Researcher: The target is a bacterial DUF1858 domain-containing protein: MTERINKDMIIADMLKIDAGIAAILMASGMHCIGCPSAQGESLSEAAMVHGLDADELVATVNDYLAKK

The starting antibody Fv, with heavy (HC) and light (LC) chains each numbered sequentially, is: VH: EVQLVQSGAEVKKPGESLKISCKGSGYDFRYYFVGWVRQMPGKGLEWMGMILPLFSKTYYSEKFKVQVTISADKSISTAYLQWSSLKASDTAMYYCARLDVGLGLALAYWGQGTLVTVSS VL: DIVMTQTPLSLSVTPGQPASISCRSSQSIPKNDMLASVHWYLQKPGQSPQLLIYEFSKRASGVPDRFSGSGSGTDFTLKISRVEAEDVGVYYCMQVSEGILTFGQGTKVEIK

Predicted structure:
Amino acid sequence: MTERINKDMIIADMLKIDAGIAAILMASGMHCIGCPSAQGESLSEAAMVHGLDADELVATVNDYLAKK
Amino acid sequence: EVQLVQSGAEVKKPGESLKISCKGSGYDFRYYFVGWVRQMPGKGLEWMGMILPLFSKTYYSEKFKVQVTISADKSISTAYLQWSSLKASDTAMYYCARLDVGLGLALAYWGQGTLVTVSS
Amino acid sequence: DIVMTQTPLSLSVTPGQPASISCRSSQSIPKNDMLASVHWYLQKPGQSPQLLIYEFSKRASGVPDRFSGSGSGTDFTLKISRVEAEDVGVYYCMQVSEGILTFGQGTKVEIK
């Protein structure tokens, strides 16, 4: 399957895939991606907390992973 | 192998503009922050700011945010530090470094430094 | 902004003896946030800085095990169990918190 991550995936699991994912999330406005609450949150939950569009983040991350 | 290669030493006069460069190789330049660190002669390290090339997203320290411009050109894997009008107090060694968010933004790879001398 | 205060600012050590460098932050740095951290760097004479310890206590690649980092809250320590001649230089702590990075003033280590 071409889609490597989805918005229901736990942040901690996403960060294990590639270091570039963390950079994308931070640059998008997600400052607390390493904190305990974010470690157990899904991407959609964390995006909501930071006022971000989870679908856009998924698209950006999957585009990055596909170009690797 | 990850490498950061900086442009050569500069000798300038006050009021002149300057743009120094940092070229990254051995990794995908787009996805890692490049930071800039100043070291004035005989002094310690000072954080200036960083850029994520993917989005051209910049983060400046408060001290430097109006004094310099940080930019990047993804097509040639190069980050830049730029002054519109140099001052004698800008005389320093300037390092670029690659940060890794997965390492808590540690500066794991450093350029060789660019010495900038600004004098009448 | 968070201020990092290093002590001592200068240290003369007999070869083979231990050395300890302290770094105090103006605010607590949590350990349960991977974007909140303390790192240590060494700048040997005439060289670019190099990463020594990251994320409080993890040694960077190629760093001898005589170097160790520890601490929590506002107090952080770098220890060298047995100082060698190659360890001379200036040691810097650096904090990361909420996307803000700050170096300490540096501690110059010399052999006496």
């Amino acid at each position: 399957m071409t889609e490597r991550i989805n918005k229901d995936m736990i942040i901690a699991d996403m960060l294990k895939i590639d270091a570039g994912i963390a950079a994308i999330l931070m640059a998008s406005g997600m400052h607390c991606i390493g904190c305990p609450s974010a470690q157990g949150e899904s991407l959609s939950e964390a995006a909501m907390v930071h006022g971000l569009d989870a679908d856009e983040l998924v698209a950006t991350v999957n585009d990055y992973l596909a170009k690797k | 192998e990850v490498q950061l290669v900086q442009s050569g030493a500069e000798v300038k006069k006050p009021g002149e503009s300057l743009k120094i460069s940092c070229k990254g190789s051995g990794y995908d330049f787009r996805y890692y922050f490049v930071g800039w660190v100043r070291q004035m002669p005989g002094k310690g390290l000072e954080w200036m700011g960083m850029i994520l090339p993917l989005f051209s997203k910049t983060y400046y320290s408060e001290k430097f945010k109006v004094q310099v411009t940080i930019s990047a050109d993804k097509s040639i894997s190069t980050a830049y530090l730029q002054w519109s009008s140099l001052k004698a107090s800008d005389t320093a060694m300037y390092y670029c470094a690659r940060l890794d968010v997965g390492l808590g933004l540690a500066l794991a790879y450093w350029g060789q430094g660019t010495l900038v001398t600004v004098s009448s | 902004d968070i201020v990092m205060t290093q002590t001592p600012l200068s240290l003369s050590v007999t070869p083979g003896q231990p050395a300890s460098i302290s770094c105090r932050s103006s605010q607590s740095i949590p350990k349960n946030d991977m974007l909140a951290s303390v790192h240590w760097y060494l700048q040997k004479p005439g060289q670019s800085p190099q990463l020594l310890i990251y994320e409080f206590s993890k040694r960077a690649s190629g760093v001898p095990d005589r170097f160790s980092g520890s601490g929590s809250g506002t107090d952080f320590t770098l220890k060298i169990s047995r100082v060698e001649a190659e360890d001379v230089g200036v040691y810097y702590c650096m904090q990361v918190s909420e996307g803000i990075l700050t170096f300490g003033q540096g501690t110059k280590v010399e052999i006496k």

Modeller: All structures and binding effects here are computational predictions, with no experimental measurement behind them.

Researcher: What is the verdict on HC L52K + HC V101L?

Modeller: Strongly detrimental, by prediction. In the starting design, HC Leu52 in CDR-H2 rests on target Ala27, and HC Val101 in CDR-H3 on target Ala23. The variant has no reliable pose. A buried charge or extra bulk could be responsible, but the two changes can't be separated.

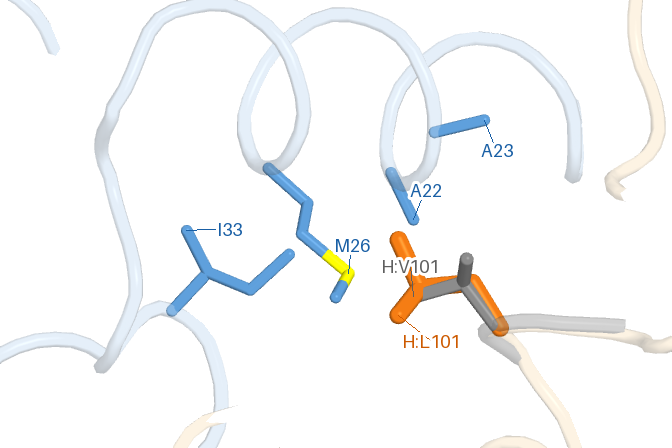
HC V101L overlaid on the earlier pose near target Ala23 and Met26, with the old side chain gray, the new orange and target residues blue. Only one of the repeated predictions is pictured each time, with dashes for its possible hydrogen bonds; the text goes by what most predictions agree on, which may be fewer bonds.

Researcher: Explain briefly how LC L35E changes binding.

Modeller: It erodes predicted binding. LC Leu35 in CDR-L1 lies against target Ile33, whereas the glutamate variant can't be placed with confidence. A carboxylate probably suits that nonpolar neighbour poorly.

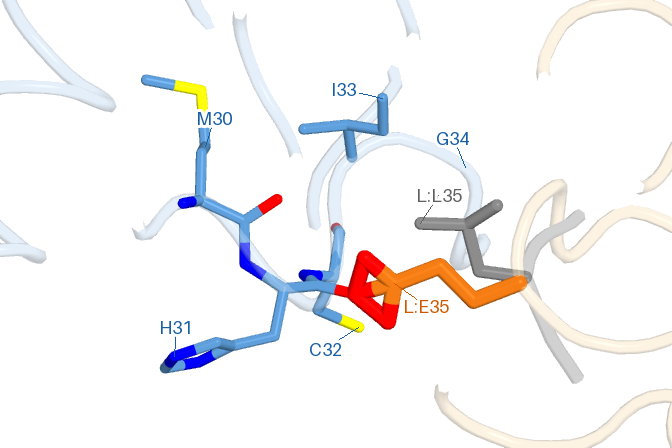
LC L35E beside target Ile33 and Gly34.

Researcher: Is HC K57R a gain or a loss for binding?

Modeller: A predicted gain, making this the best design so far. Like lysine, HC Arg57 in CDR-H2 touches target Ala27, but it also hydrogen-bonds to that residue's backbone. Elsewhere, HC Arg30 gains a salt bridge with target Asp63. Both additions may help.

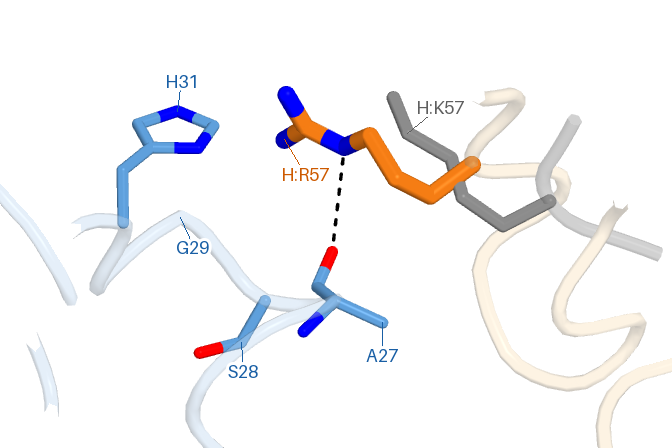
HC K57R beside target Ala27, Ser28 and Gly29.

Researcher: With HC Arg57 kept, state whether HC R30T + HC F33L is favourable or unfavourable.

Modeller: Very unfavourable, as modelled. Beforehand, these CDR-H1 residues reach different parts of the target: HC Arg30 pairs with Asp63, near the like-charged Lys67, while HC Phe33 covers Ala23. With both replaced, no dependable complex emerges, and either loss could matter.

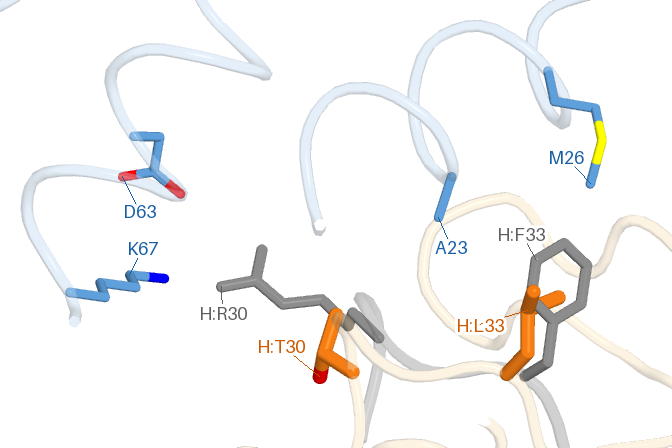
HC R30T + HC F33L with target Ala23, Met26, Asp63 and Lys67.

Researcher: Is HC R30A alone likely to strengthen binding?

Modeller: No, it is expected to weaken it greatly, and the pose becomes uncertain. Alanine removes any repulsion from target Lys67 but can't pair with target Asp63. The salt bridge seems worth more than the repulsion costs.

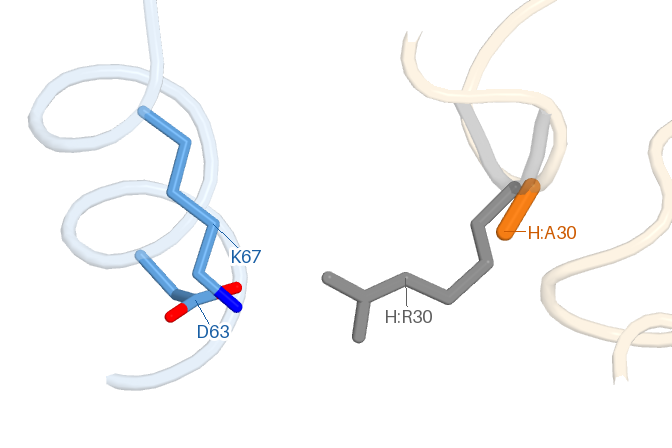
HC R30A overlaid on the earlier pose near target Asp63 and Lys67.

Researcher: Your verdict on HC Y31R?

Modeller: Predicted to be highly detrimental. HC Tyr31 in CDR-H1 sits against target Ile24 and Tyr64 and hydrogen-bonds to Asp63. Arginine could in principle pair with that aspartate, yet no convincing pose appears, suggesting that this spot needs the ring's packing.

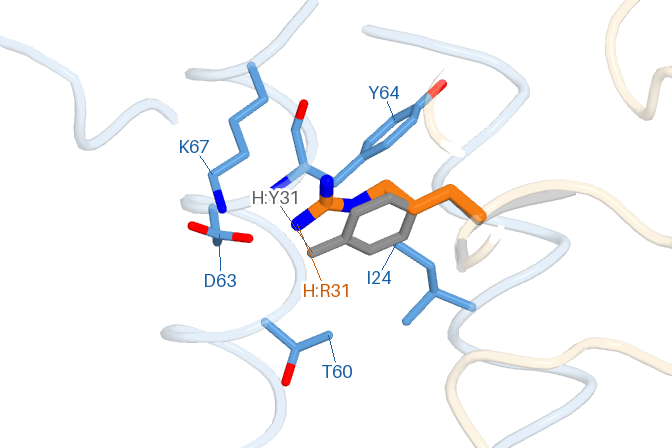
HC Y31R overlaid on the earlier pose near target Ile24, Asp63 and Tyr64.

Researcher: How does HC Y31F + LC M34I change binding?

Modeller: It boosts predicted binding, and both changes carry forward. HC Phe31 gives up the hydrogen bond but lies against target Ile24, Asp63 and Tyr64, so the hydroxyl looks dispensable. In CDR-L1, LC Met34 reaches target Leu15, Ala19 and Ala22, while isoleucine keeps only Ala22. These contacts don't explain the gain, and neither change can take sole credit.

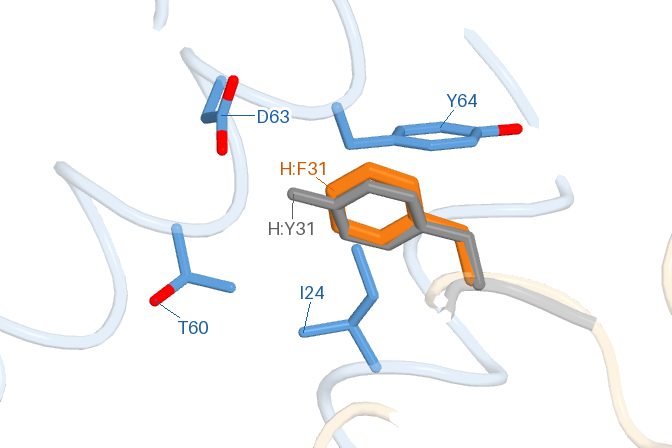
HC Y31F among target Ile24, Asp63 and Tyr64.

Researcher: Would you call HC R30P a gain or a loss?

Modeller: A large computed loss, with no trustworthy pose. Proline can't reproduce the salt bridge from HC Arg30 to target Asp63. It may also distort the loop, though the alanine result suggests that losing arginine is enough.

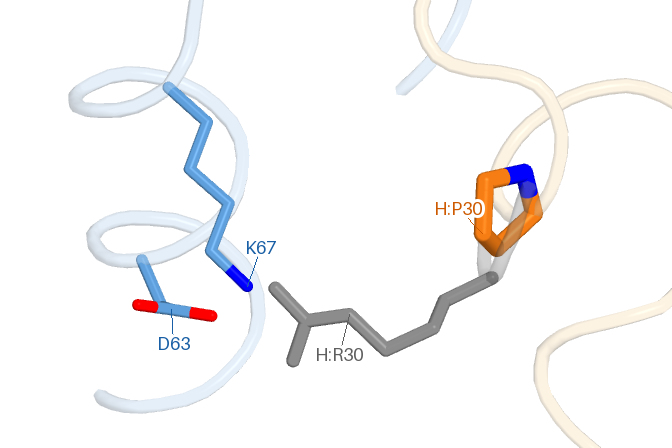
HC R30P near target Asp63 and Lys67.

Researcher: Is HC F55H favourable or unfavourable?

Modeller: Strongly unfavourable in the predictions. HC Phe55 in CDR-H2 spans target Ile24, Ala27 and Ser28; with histidine, the binding arrangement is unresolved. A smaller, more polar ring probably matches this largely nonpolar helix face poorly.

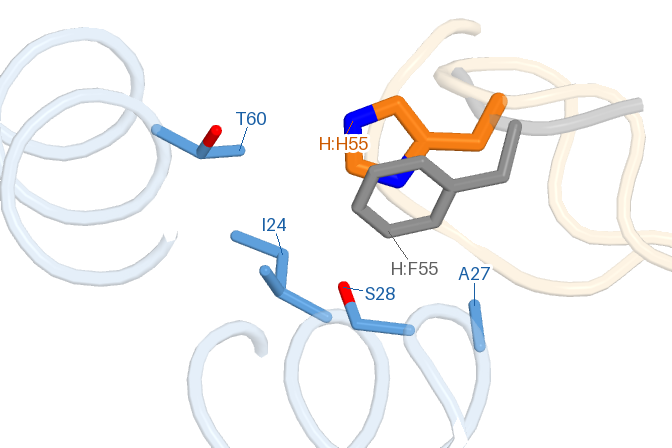
HC F55H beside target Ile24, Ala27 and Ser28.

Researcher: Is HC Y59M likely to strengthen binding?

Modeller: No, predicted binding falls sharply. HC Tyr59 in CDR-H2 leans on target Met26 and hydrogen-bonds to its backbone. Methionine has neither ring nor hydroxyl, which may be why the variant can't be placed reliably.

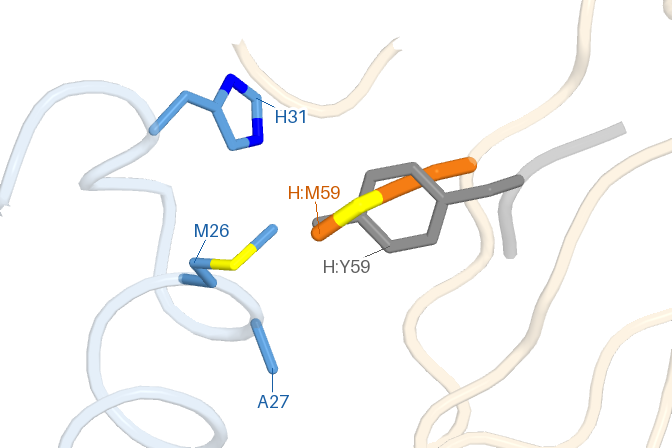
HC Y59M near target Met26, Ala27 and His31.

Researcher: And the verdict on HC R57N?

Modeller: Severely detrimental, as computed, leaving the pose in doubt. HC Arg57 both touches target Ala27 and bonds to its backbone. Asparagine can donate hydrogen bonds too, but is uncharged and perhaps too short to reach.

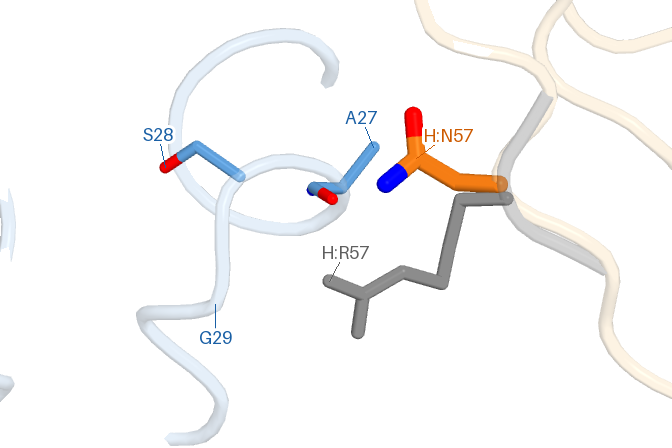
HC R57N overlaid on the earlier pose near target Ala27, Ser28 and Gly29.

Researcher: Explain what HC L52Y does to binding.

Modeller: It greatly boosts predicted binding, giving the best design so far. Leucine meets only target Ala27, whereas HC Tyr52 covers Ala23, Ile24 and Ala27. The small alanines plausibly leave room for a broad ring against the helix.

Other contacts shift too. HC Val101 picks up target Ala19, and LC Ile34 settles against target Gly34 with a hydrogen bond between their backbones, while HC Leu54 leaves target Ile24 and Thr60.

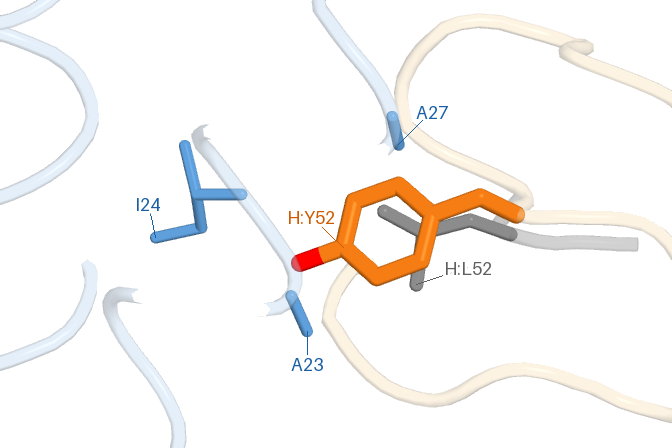
HC L52Y beside target Ala23, Ile24 and Ala27.

Researcher: With HC Tyr52 kept, is HC G102Q a gain or a loss?

Modeller: Seemingly neither; it is a predicted wash and isn't kept. HC Gly102 in CDR-H3 only grazes target Ala19, while glutamine hydrogen-bonds to target Asp18 and Tyr64. HC Val101 also trades target Ala19 for Gly20. The new bonds may merely repay the cost of shedding water and fixing a flexible side chain.

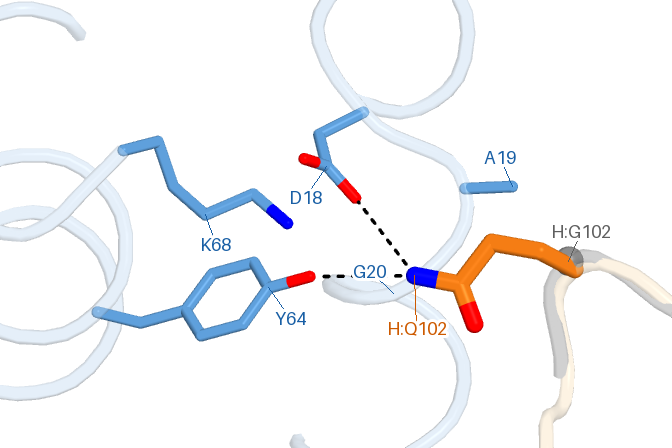
HC G102Q near target Asp18, Ala19, Gly20 and Tyr64.

Researcher: State whether HC F55L is favourable or unfavourable.

Modeller: Unfavourable, by prediction. Leucine retains phenylalanine's contacts with target Ala27 and Ser28 but misses Ile24, and HC Val101 loses target Ala19. Taken with histidine, this suggests the position needs both size and nonpolar character.

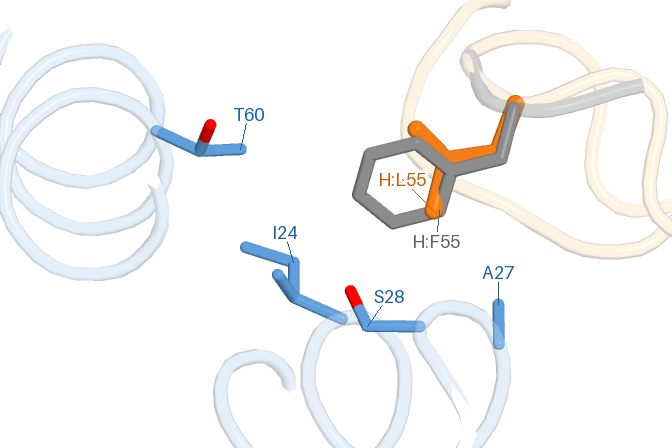
HC F55L beside target Ile24, Ala27 and Ser28.

Researcher: Is LC N32H likely to strengthen binding?

Modeller: No, it is modelled as roughly neutral, so asparagine stays. LC Asn32 in CDR-L1 rests on target Pro36, while histidine just brushes target Gly34, Cys35 and Pro36. That packing probably contributes little.

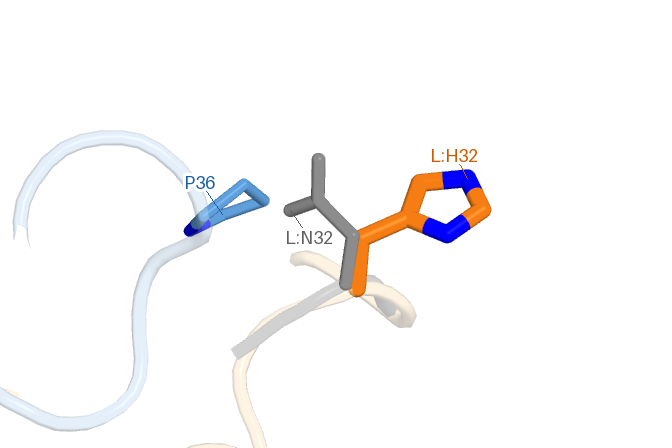
LC N32H beside target Pro36.

Researcher: What is the verdict on HC Y32M + HC Y59I?

Modeller: Highly detrimental to predicted binding. HC Tyr32 in CDR-H1 skims target Tyr64 and Lys68, and methionine makes no lasting contact. HC Tyr59 sits against target Met26, which isoleucine scarcely reaches.

Although HC Leu105 gains target Met26, packing is lost between HC Phe31 and target Asp63, HC Phe33 and target Ala23, and HC Arg57 and target Ala27. The earlier HC Y59M result makes position 59 a suspect, but this pair doesn't isolate it.

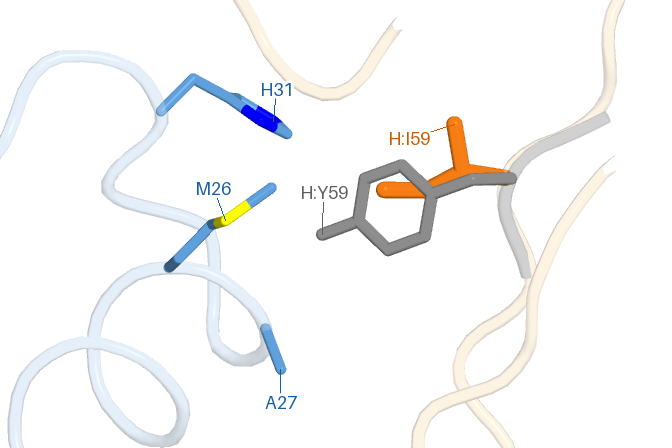
HC Y59I near target Met26, Ala27 and His31.

Researcher: Which design is best overall?

Modeller: The one carrying HC Y31F + HC L52Y + HC K57R + LC M34I. Its interface is confidently modelled, and its predicted binding is far better than the starting design's: VH: EVQLVQSGAEVKKPGESLKISCKGSGYDFRFYFVGWVRQMPGKGLEWMGMIYPLFSRTYYSEKFKVQVTISADKSISTAYLQWSSLKASDTAMYYCARLDVGLGLALAYWGQGTLVTVSS VL: DIVMTQTPLSLSVTPGQPASISCRSSQSIPKNDILASVHWYLQKPGQSPQLLIYEFSKRASGVPDRFSGSGSGTDFTLKISRVEAEDVGVYYCMQVSEGILTFGQGTKVEIK

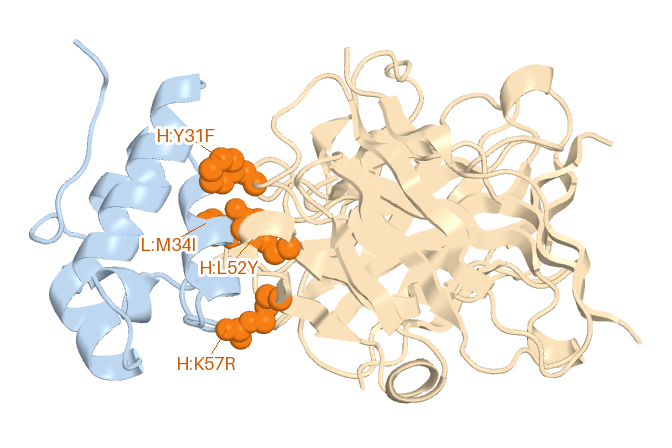
The final complex, with the target pale blue, the binder pale orange and side chains that differ from the start as orange spheres.

Researcher: What does this target want from a binder?

Modeller: The predictions favour aromatic coverage of the target helix from Ala23 to Ser28. HC Tyr52 and Phe55 lie over it, HC Phe33 and Tyr59 reach target Met26, and HC Phe31 bridges target Ile24 and Tyr64. Around those rings, they favour arginine at HC 30 for target Asp63, and at HC 57 for the target's Ala27 backbone.

Nonpolar residues complete the modelled interface: HC Val101 on target Ala19 and Ala23, and LC Ile34 and Leu35 by the target's Gly34 loop.

The predictions argue against charge at HC 31 or LC 35, shortening either arginine, or shrinking the side chains at HC 55 and 59. Extra hydrogen bonds, as at HC 102, need not improve predicted binding.